Designing a nanobody against a thioredoxin-like protein

The target is a thioredoxin-like protein from Lachnospiraceae, possibly one domain of a longer chain. Its site spans several strands, their neighbouring loops and a short helical stretch, mixing charged and hydrophobic side chains.

Target sequence: MQVTLIVLFAHWCPKCNMMMPVVDEIEEVYKEQLEVVRIDIEKETEIAKDYSIQIVPTFVIMKQGNEVMRMAGIIGEEILKKRIETVIGK

The binder is a 126-residue nanobody, which starts as: QVQLVESGGGLVQAGGSLRLSCAVSGRISLVRAIGWFRQAPGKEREFVATIILIRNRTLYADSVKGRFTISRDTAKNMVFLQMNSLKIEDTALYYCAVKGLRSRGRSESADGYTYWGQGTQVTVSS

Predicted complex (target, then binder):
């Protein structure tokens, strides 16, 4: 089963900077079940258009090639972990 | 690693229709777009259509818009190209290709598509 957390961010974004330690922790905790991809929307403007990104940070969870969840802004670590665990299953 | 297998090509009269299929396997959660490109003898490979996996957004080359439709069966990881009102100039080797999440550039550009199928021939006769 293939699961990817996509994190869309910008360096000028304070909320993004606040969330990066949470993303780093999630990547370490779930490293065997989850791949984390960080996308800088300032450098990758075409990806931001493809993904319809209007707000950063945006978190997209892809499972087996399908978007199964999208979240934006400041998200509590425990909430984000629970959402990820719901997707990755065992 | 992603593997792609095209099928559905063949010989068809002008005005006719064909449906191409692309079976996609491997690490699909790292795929941004699955596209169709074509190459006629002596010409550069050109964009035909692509589907962006997030929300299944579609893009078409102007030359095929209104005649071709790209679609996806998400349960089977299949991508289809329905080609209607075929013209002689549609004759080409058609390739299915994958653009990854980390690849740069527009989804209409062959640059950044890193996995390609072997191609399936479409020949349109008068």

The structures are models, so read every effect on binding as a prediction. Numbering runs sequentially along each chain, not by an antibody scheme. Each round makes replacements in the parent, the best design so far.

In the binder's CDR3, S107 hydrogen-bonds to target D50. Can you order S107->K without worrying about losing binding? No, predicted binding drops. The model cannot place this variant reliably. Lysine might seem a natural partner for aspartate, but it may be too long here.

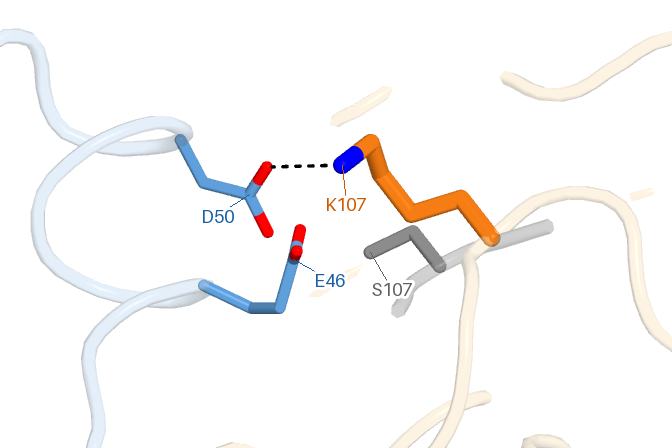
S107->K near target E46 and D50, with the old side chain gray, the new one orange and target residues blue. Dashes in these pictures mark polar contacts in a single prediction; the description keeps to bonds found in a majority of the models.

In CDR2, I54 rests against target Y51 and M62, while R57 hydrogen-bonds to the backbone of target K49 and D50. Would a variant with I54->R and R57->D bind less well than the parent? Yes, it is predicted to. Its position on the target is uncertain. Either charge on a hydrophobic patch or an acid beside D50 could be responsible.

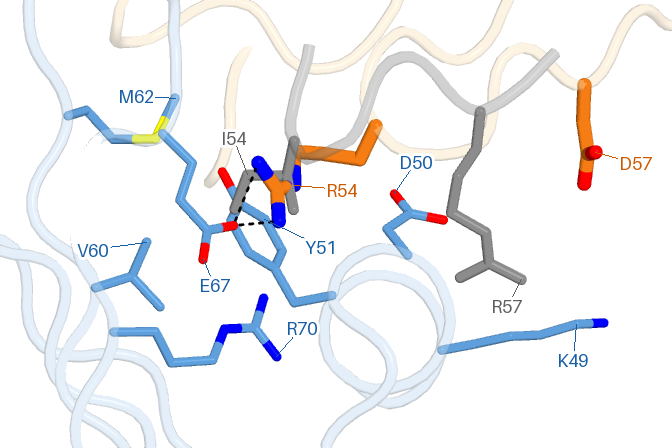
I54->R and R57->D with target K49, D50, Y51 and M62.

Binder R102 forms a salt bridge with target E35 and touches V37. If a version differs only by R102->Y, how does its affinity compare? The computed affinity is lower. No dependable arrangement emerges, perhaps because tyrosine cannot supply the charge that pairs with E35.

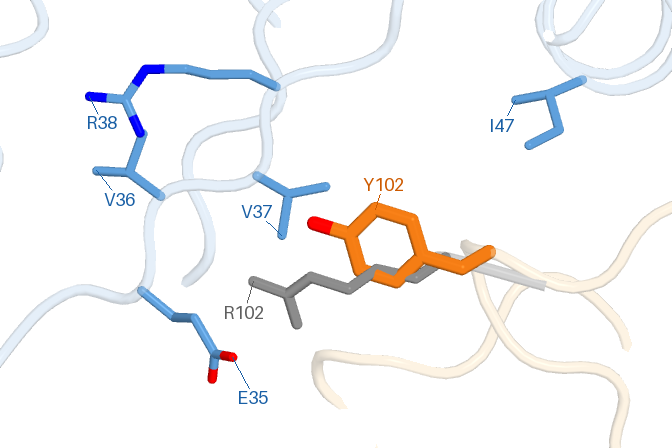
R102->Y with target E35, V37 and R38.

Binder R55 pairs with target E67 but also lies near the positive R70. What effect does R55->D have? A strongly unfavourable one, by prediction. The binding geometry is unresolved, but repulsion from E67 plausibly outweighs any attraction to R70.

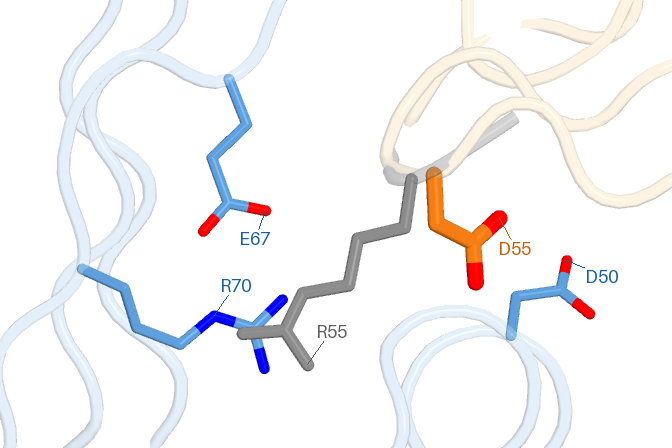
R55->D with target D50, E67 and R70.

In CDR1, S29 touches target Q2 and hydrogen-bonds to T4 through both side chain and backbone. In CDR2, L53 lies against target G65. Where should a variant with S29->P and L53->F rank in binding? Below the parent, the prediction says. It has no well-defined fit. Proline lacks both the hydroxyl and the backbone NH of serine, though this pair alone cannot assign blame.

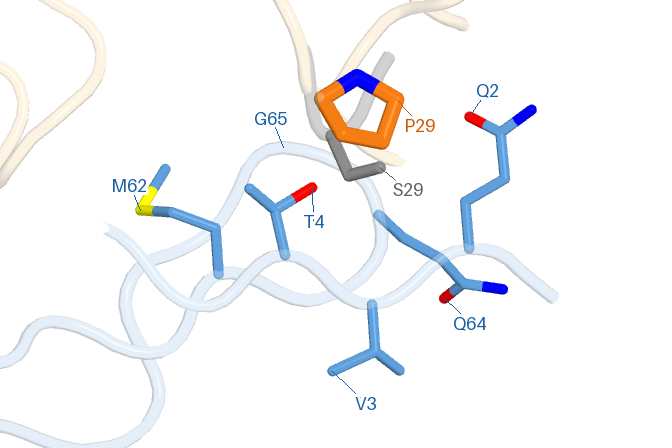
S29->P with target Q2, T4 and G65.

Binder L101 sits among target I6, V37 and Y51, and R106 touches target E46. With L101->K and R106->K, is affinity gained or lost? A great deal is predicted to be lost. The modelled complex is unreliable. Burying a charge among hydrophobic residues looks costlier than exchanging one basic residue for another.

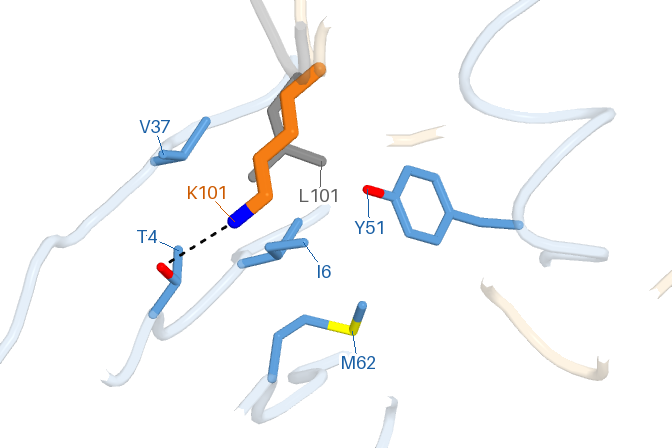
L101->K with target I6, V37 and Y51.

Binder L30 touches target E35, while R32 lies along target I47 and Y51 and forms a salt bridge with D50. Can you safely order L30->N with R32->M? No, binding is expected to fall. The variant finds no convincing placement. Methionine keeps a greasy stem but gives up the charge, which may matter, as may the change at 30.

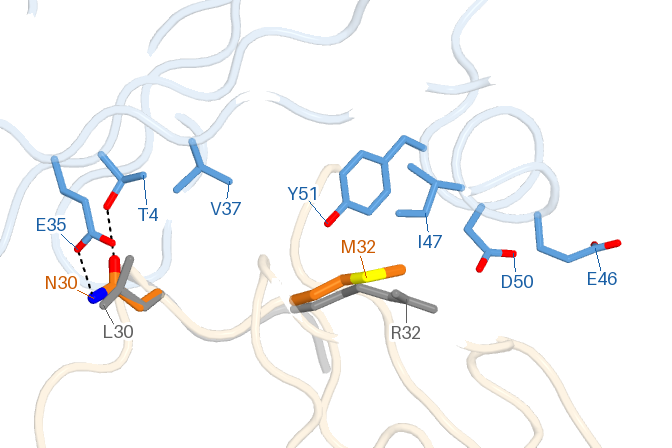
R32->M and L30->N with target E35, I47, D50 and Y51.

Binder R106 has target E46 as its only partner. Would R106->N bind less well than the parent? No, it is predicted to bind about as well, and the parent stays. Asparagine still touches E46, suggesting that positive charge is dispensable here and that L101->K drove the earlier loss.

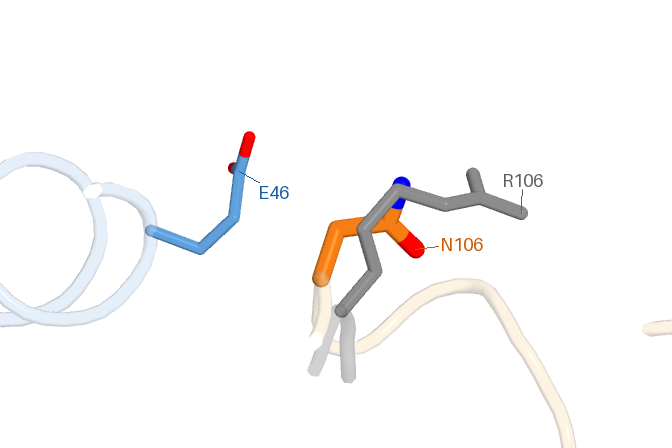
R106->N beside target E46.

Binder L30 meets target E35, and L101 meets target I6, V37 and Y51. How would affinity compare with only L30->V and L101->T changed? It comes out lower in the model. The contacts are too uncertain to read. Both new side chains are shorter and branch near the backbone, so they may fall short of their partners.

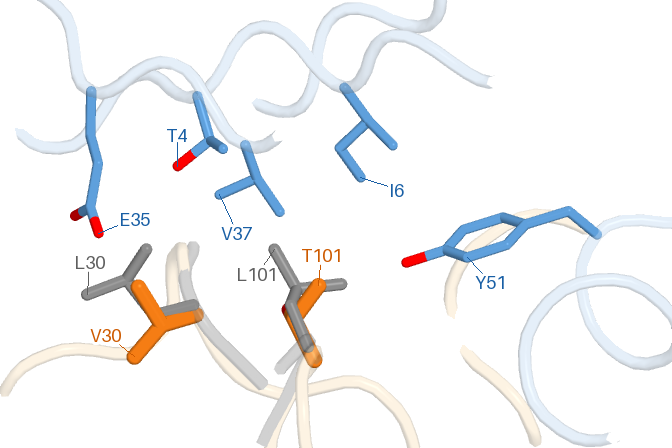
L101->T and L30->V with target I6, E35, V37 and Y51.

Binder R57 bonds to the target backbone at K49 and D50, while L101 occupies the hydrophobic patch beside target Y51. What do R57->I and L101->F do to binding? It is predicted to suffer. No clear binding mode appears. Isoleucine cannot make those hydrogen bonds, and phenylalanine may be the wrong shape for the patch.

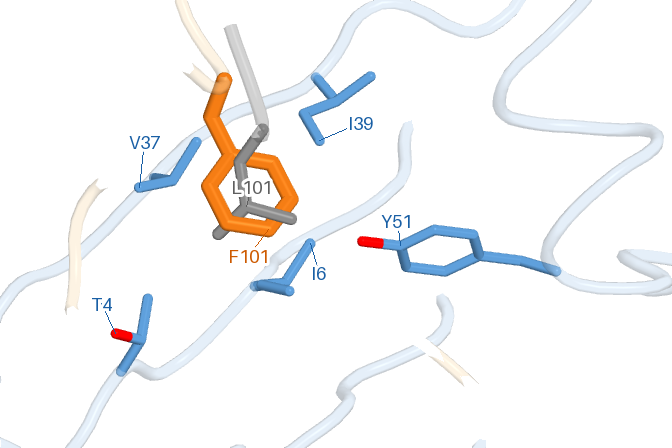
L101->F with target I6, V37, I39 and Y51.

Binder I28 leans on target Q64 and G65, and L101 on target I6, V37 and Y51. Where does I28->T with L101->M rank? Below the parent in predicted binding. T28 hydrogen-bonds to Q2, but M101 keeps only I6. Binder I54 gains contact with E67, while an S29 hydrogen bond to T4 and the R102 salt bridge with E35 disappear. The pair seems to loosen the fit along the target's strands.

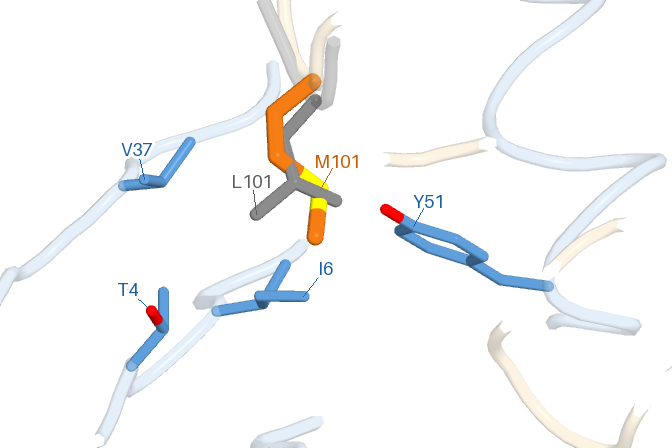
L101->M with target I6, V37 and Y51.

Binder L53 contacts target G65. Does L53->F on its own gain or lose affinity? It gains in the prediction and becomes the parent. F53 still lies against G65, while hydrogen bonds from binder R57 to D50 and framework R72 to N66 are lost, so the contacts do not explain the gain. A flat ring may suit the exposed backbone of glycine. Proline now looks like the culprit in the earlier pairing.

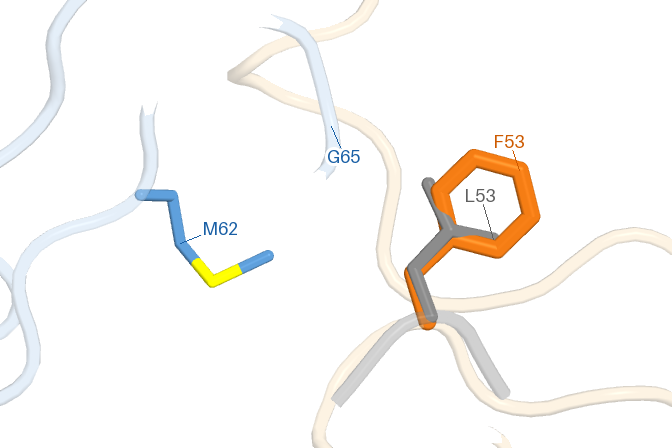
L53->F with target M62 and G65.

In this parent, binder I52 nestles against target D50 and Y51. Can you order I52->Y without risking binding? No, a large drop is predicted. The model cannot settle on a complex, possibly because the bulky ring crowds the helix.

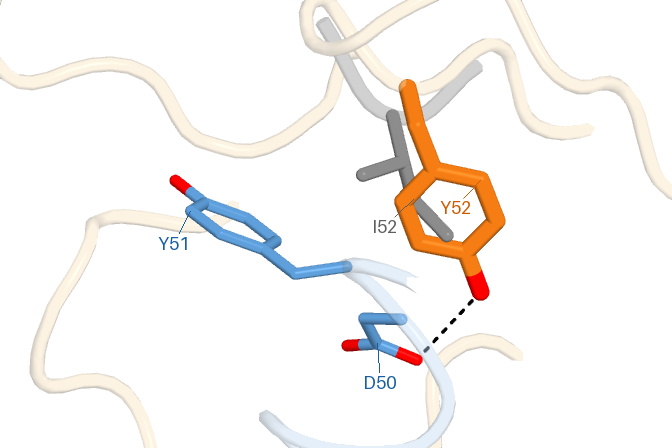
I52->Y with target D50 and Y51.

Binder S29 touches target Q2 and bonds to T4, while R104 bonds to the backbone of target K43 and touches E44. Would S29->N with R104->K bind less well? No, it is predicted to bind far better, and both are carried forward. N29 hydrogen-bonds to T4 and to the backbone of Q2, M62, Q64 and G65. K104 keeps the K43 bond and forms a salt bridge with E44. Some contacts go, including F53 with G65. The amide network probably helps tie neighbouring target segments to CDR1, but neither replacement is tested alone.

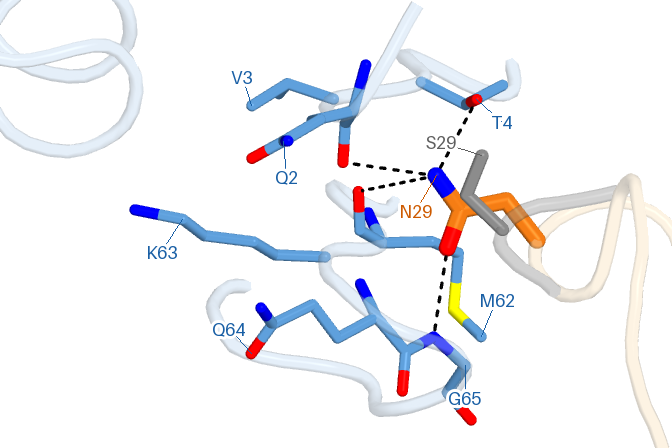
S29->N with target Q2, T4, M62, Q64 and G65.

Binder R27 forms a salt bridge with target E35, and R102 now bonds to the backbone of target R38 and touches I39. How does affinity compare after R27->Q and R102->K? The modelled affinity is lower. Q27 only grazes E35, and K102 just brushes V37, R38 and E44, although L101 picks up I39. Losing arginine's charge at 27, or its reach and hydrogen bonding at 102, could account for this.

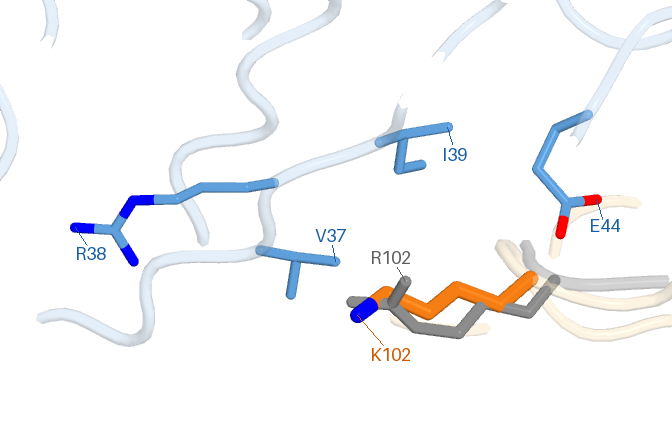
R102->K with target V37, R38, I39 and E44.

Binder K99 pairs with target D50, while R106 now has no lasting target contact. What is the effect of K99->R with R106->F? It is predicted to be favourable, and this becomes the parent. R99 bonds to the T45 backbone and forms a salt bridge with E46, while F106 covers both residues. Binder R32 also reaches the T45 backbone, though R57 loses its backbone bonds. Together the replacements appear to tighten the grip on this loop.

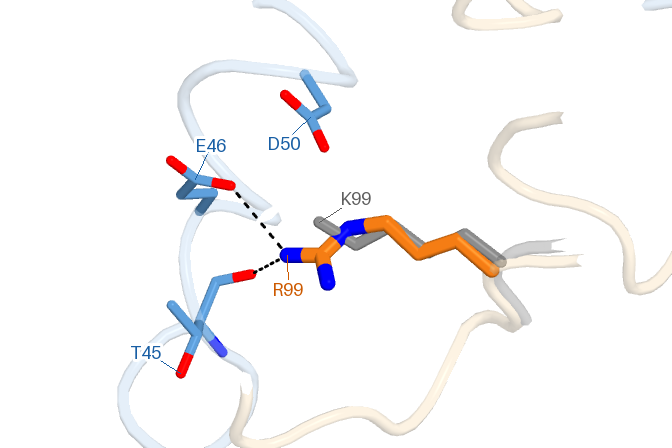
K99->R with target T45, E46 and D50.

Binder N29 bonds to target T4 and the backbone of Q2, M62, Q64 and G65, while A110 makes no persistent contact. Where should N29->D with A110->H rank? Far below the parent, by computation. D29 retains only the T4 bond and a contact with Q2, H110 remains unengaged, and binder R32 and R99 lose their bonds to T45. The likely cause is that aspartate, despite its similar shape, cannot donate hydrogen bonds to backbone carbonyls.

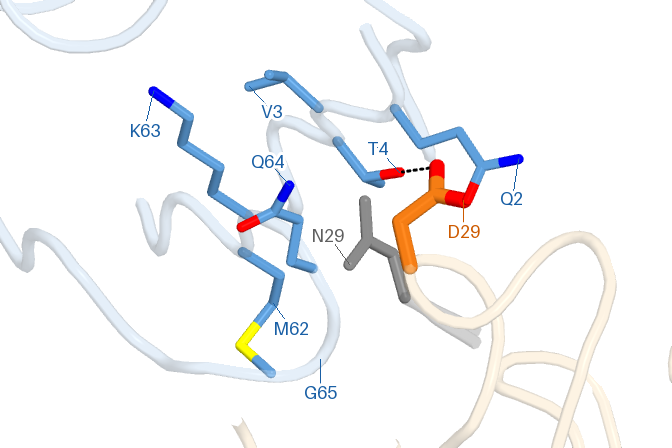
N29->D with target Q2, T4, M62, Q64 and G65.

The best design carries S29->N, L53->F, K99->R, R104->K and R106->F. It is predicted to bind far better than the start, with a confidently modelled interface.

Final sequence: QVQLVESGGGLVQAGGSLRLSCAVSGRINLVRAIGWFRQAPGKEREFVATIIFIRNRTLYADSVKGRFTISRDTAKNMVFLQMNSLKIEDTALYYCAVRGLRSKGFSESADGYTYWGQGTQVTVSS

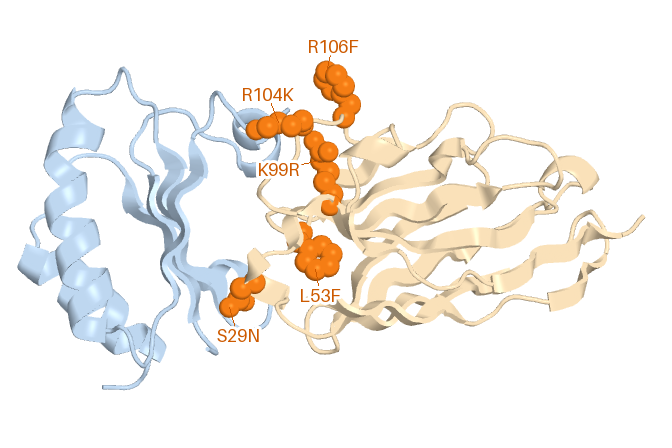
The final complex, with the target pale blue, the binder pale orange and side chains that differ from the start as orange spheres.

So what does this target want? The predictions favor a neutral amide at binder position 29, facing the backbone around target Q2 and M62 to G65. They favor branched hydrophobic residues at 52, 54 and 101 around target Y51, and phenylalanine at 53. Every variant replacing L101 fares worse, although each carries a second change.

For the target's acidic residues, the predictions favor R27 at E35, R32 at D50, R99 at E46 and K104 at E44, with R102 reaching the R38 backbone and a small polar S107 beside E46. Position 106 looks more permissive, with phenylalanine in the best design. The models argue against proline or aspartate at 29, a bulky ring at 52, an acid at 55, tyrosine at 102, lysine at 107 and charge in the hydrophobic patch.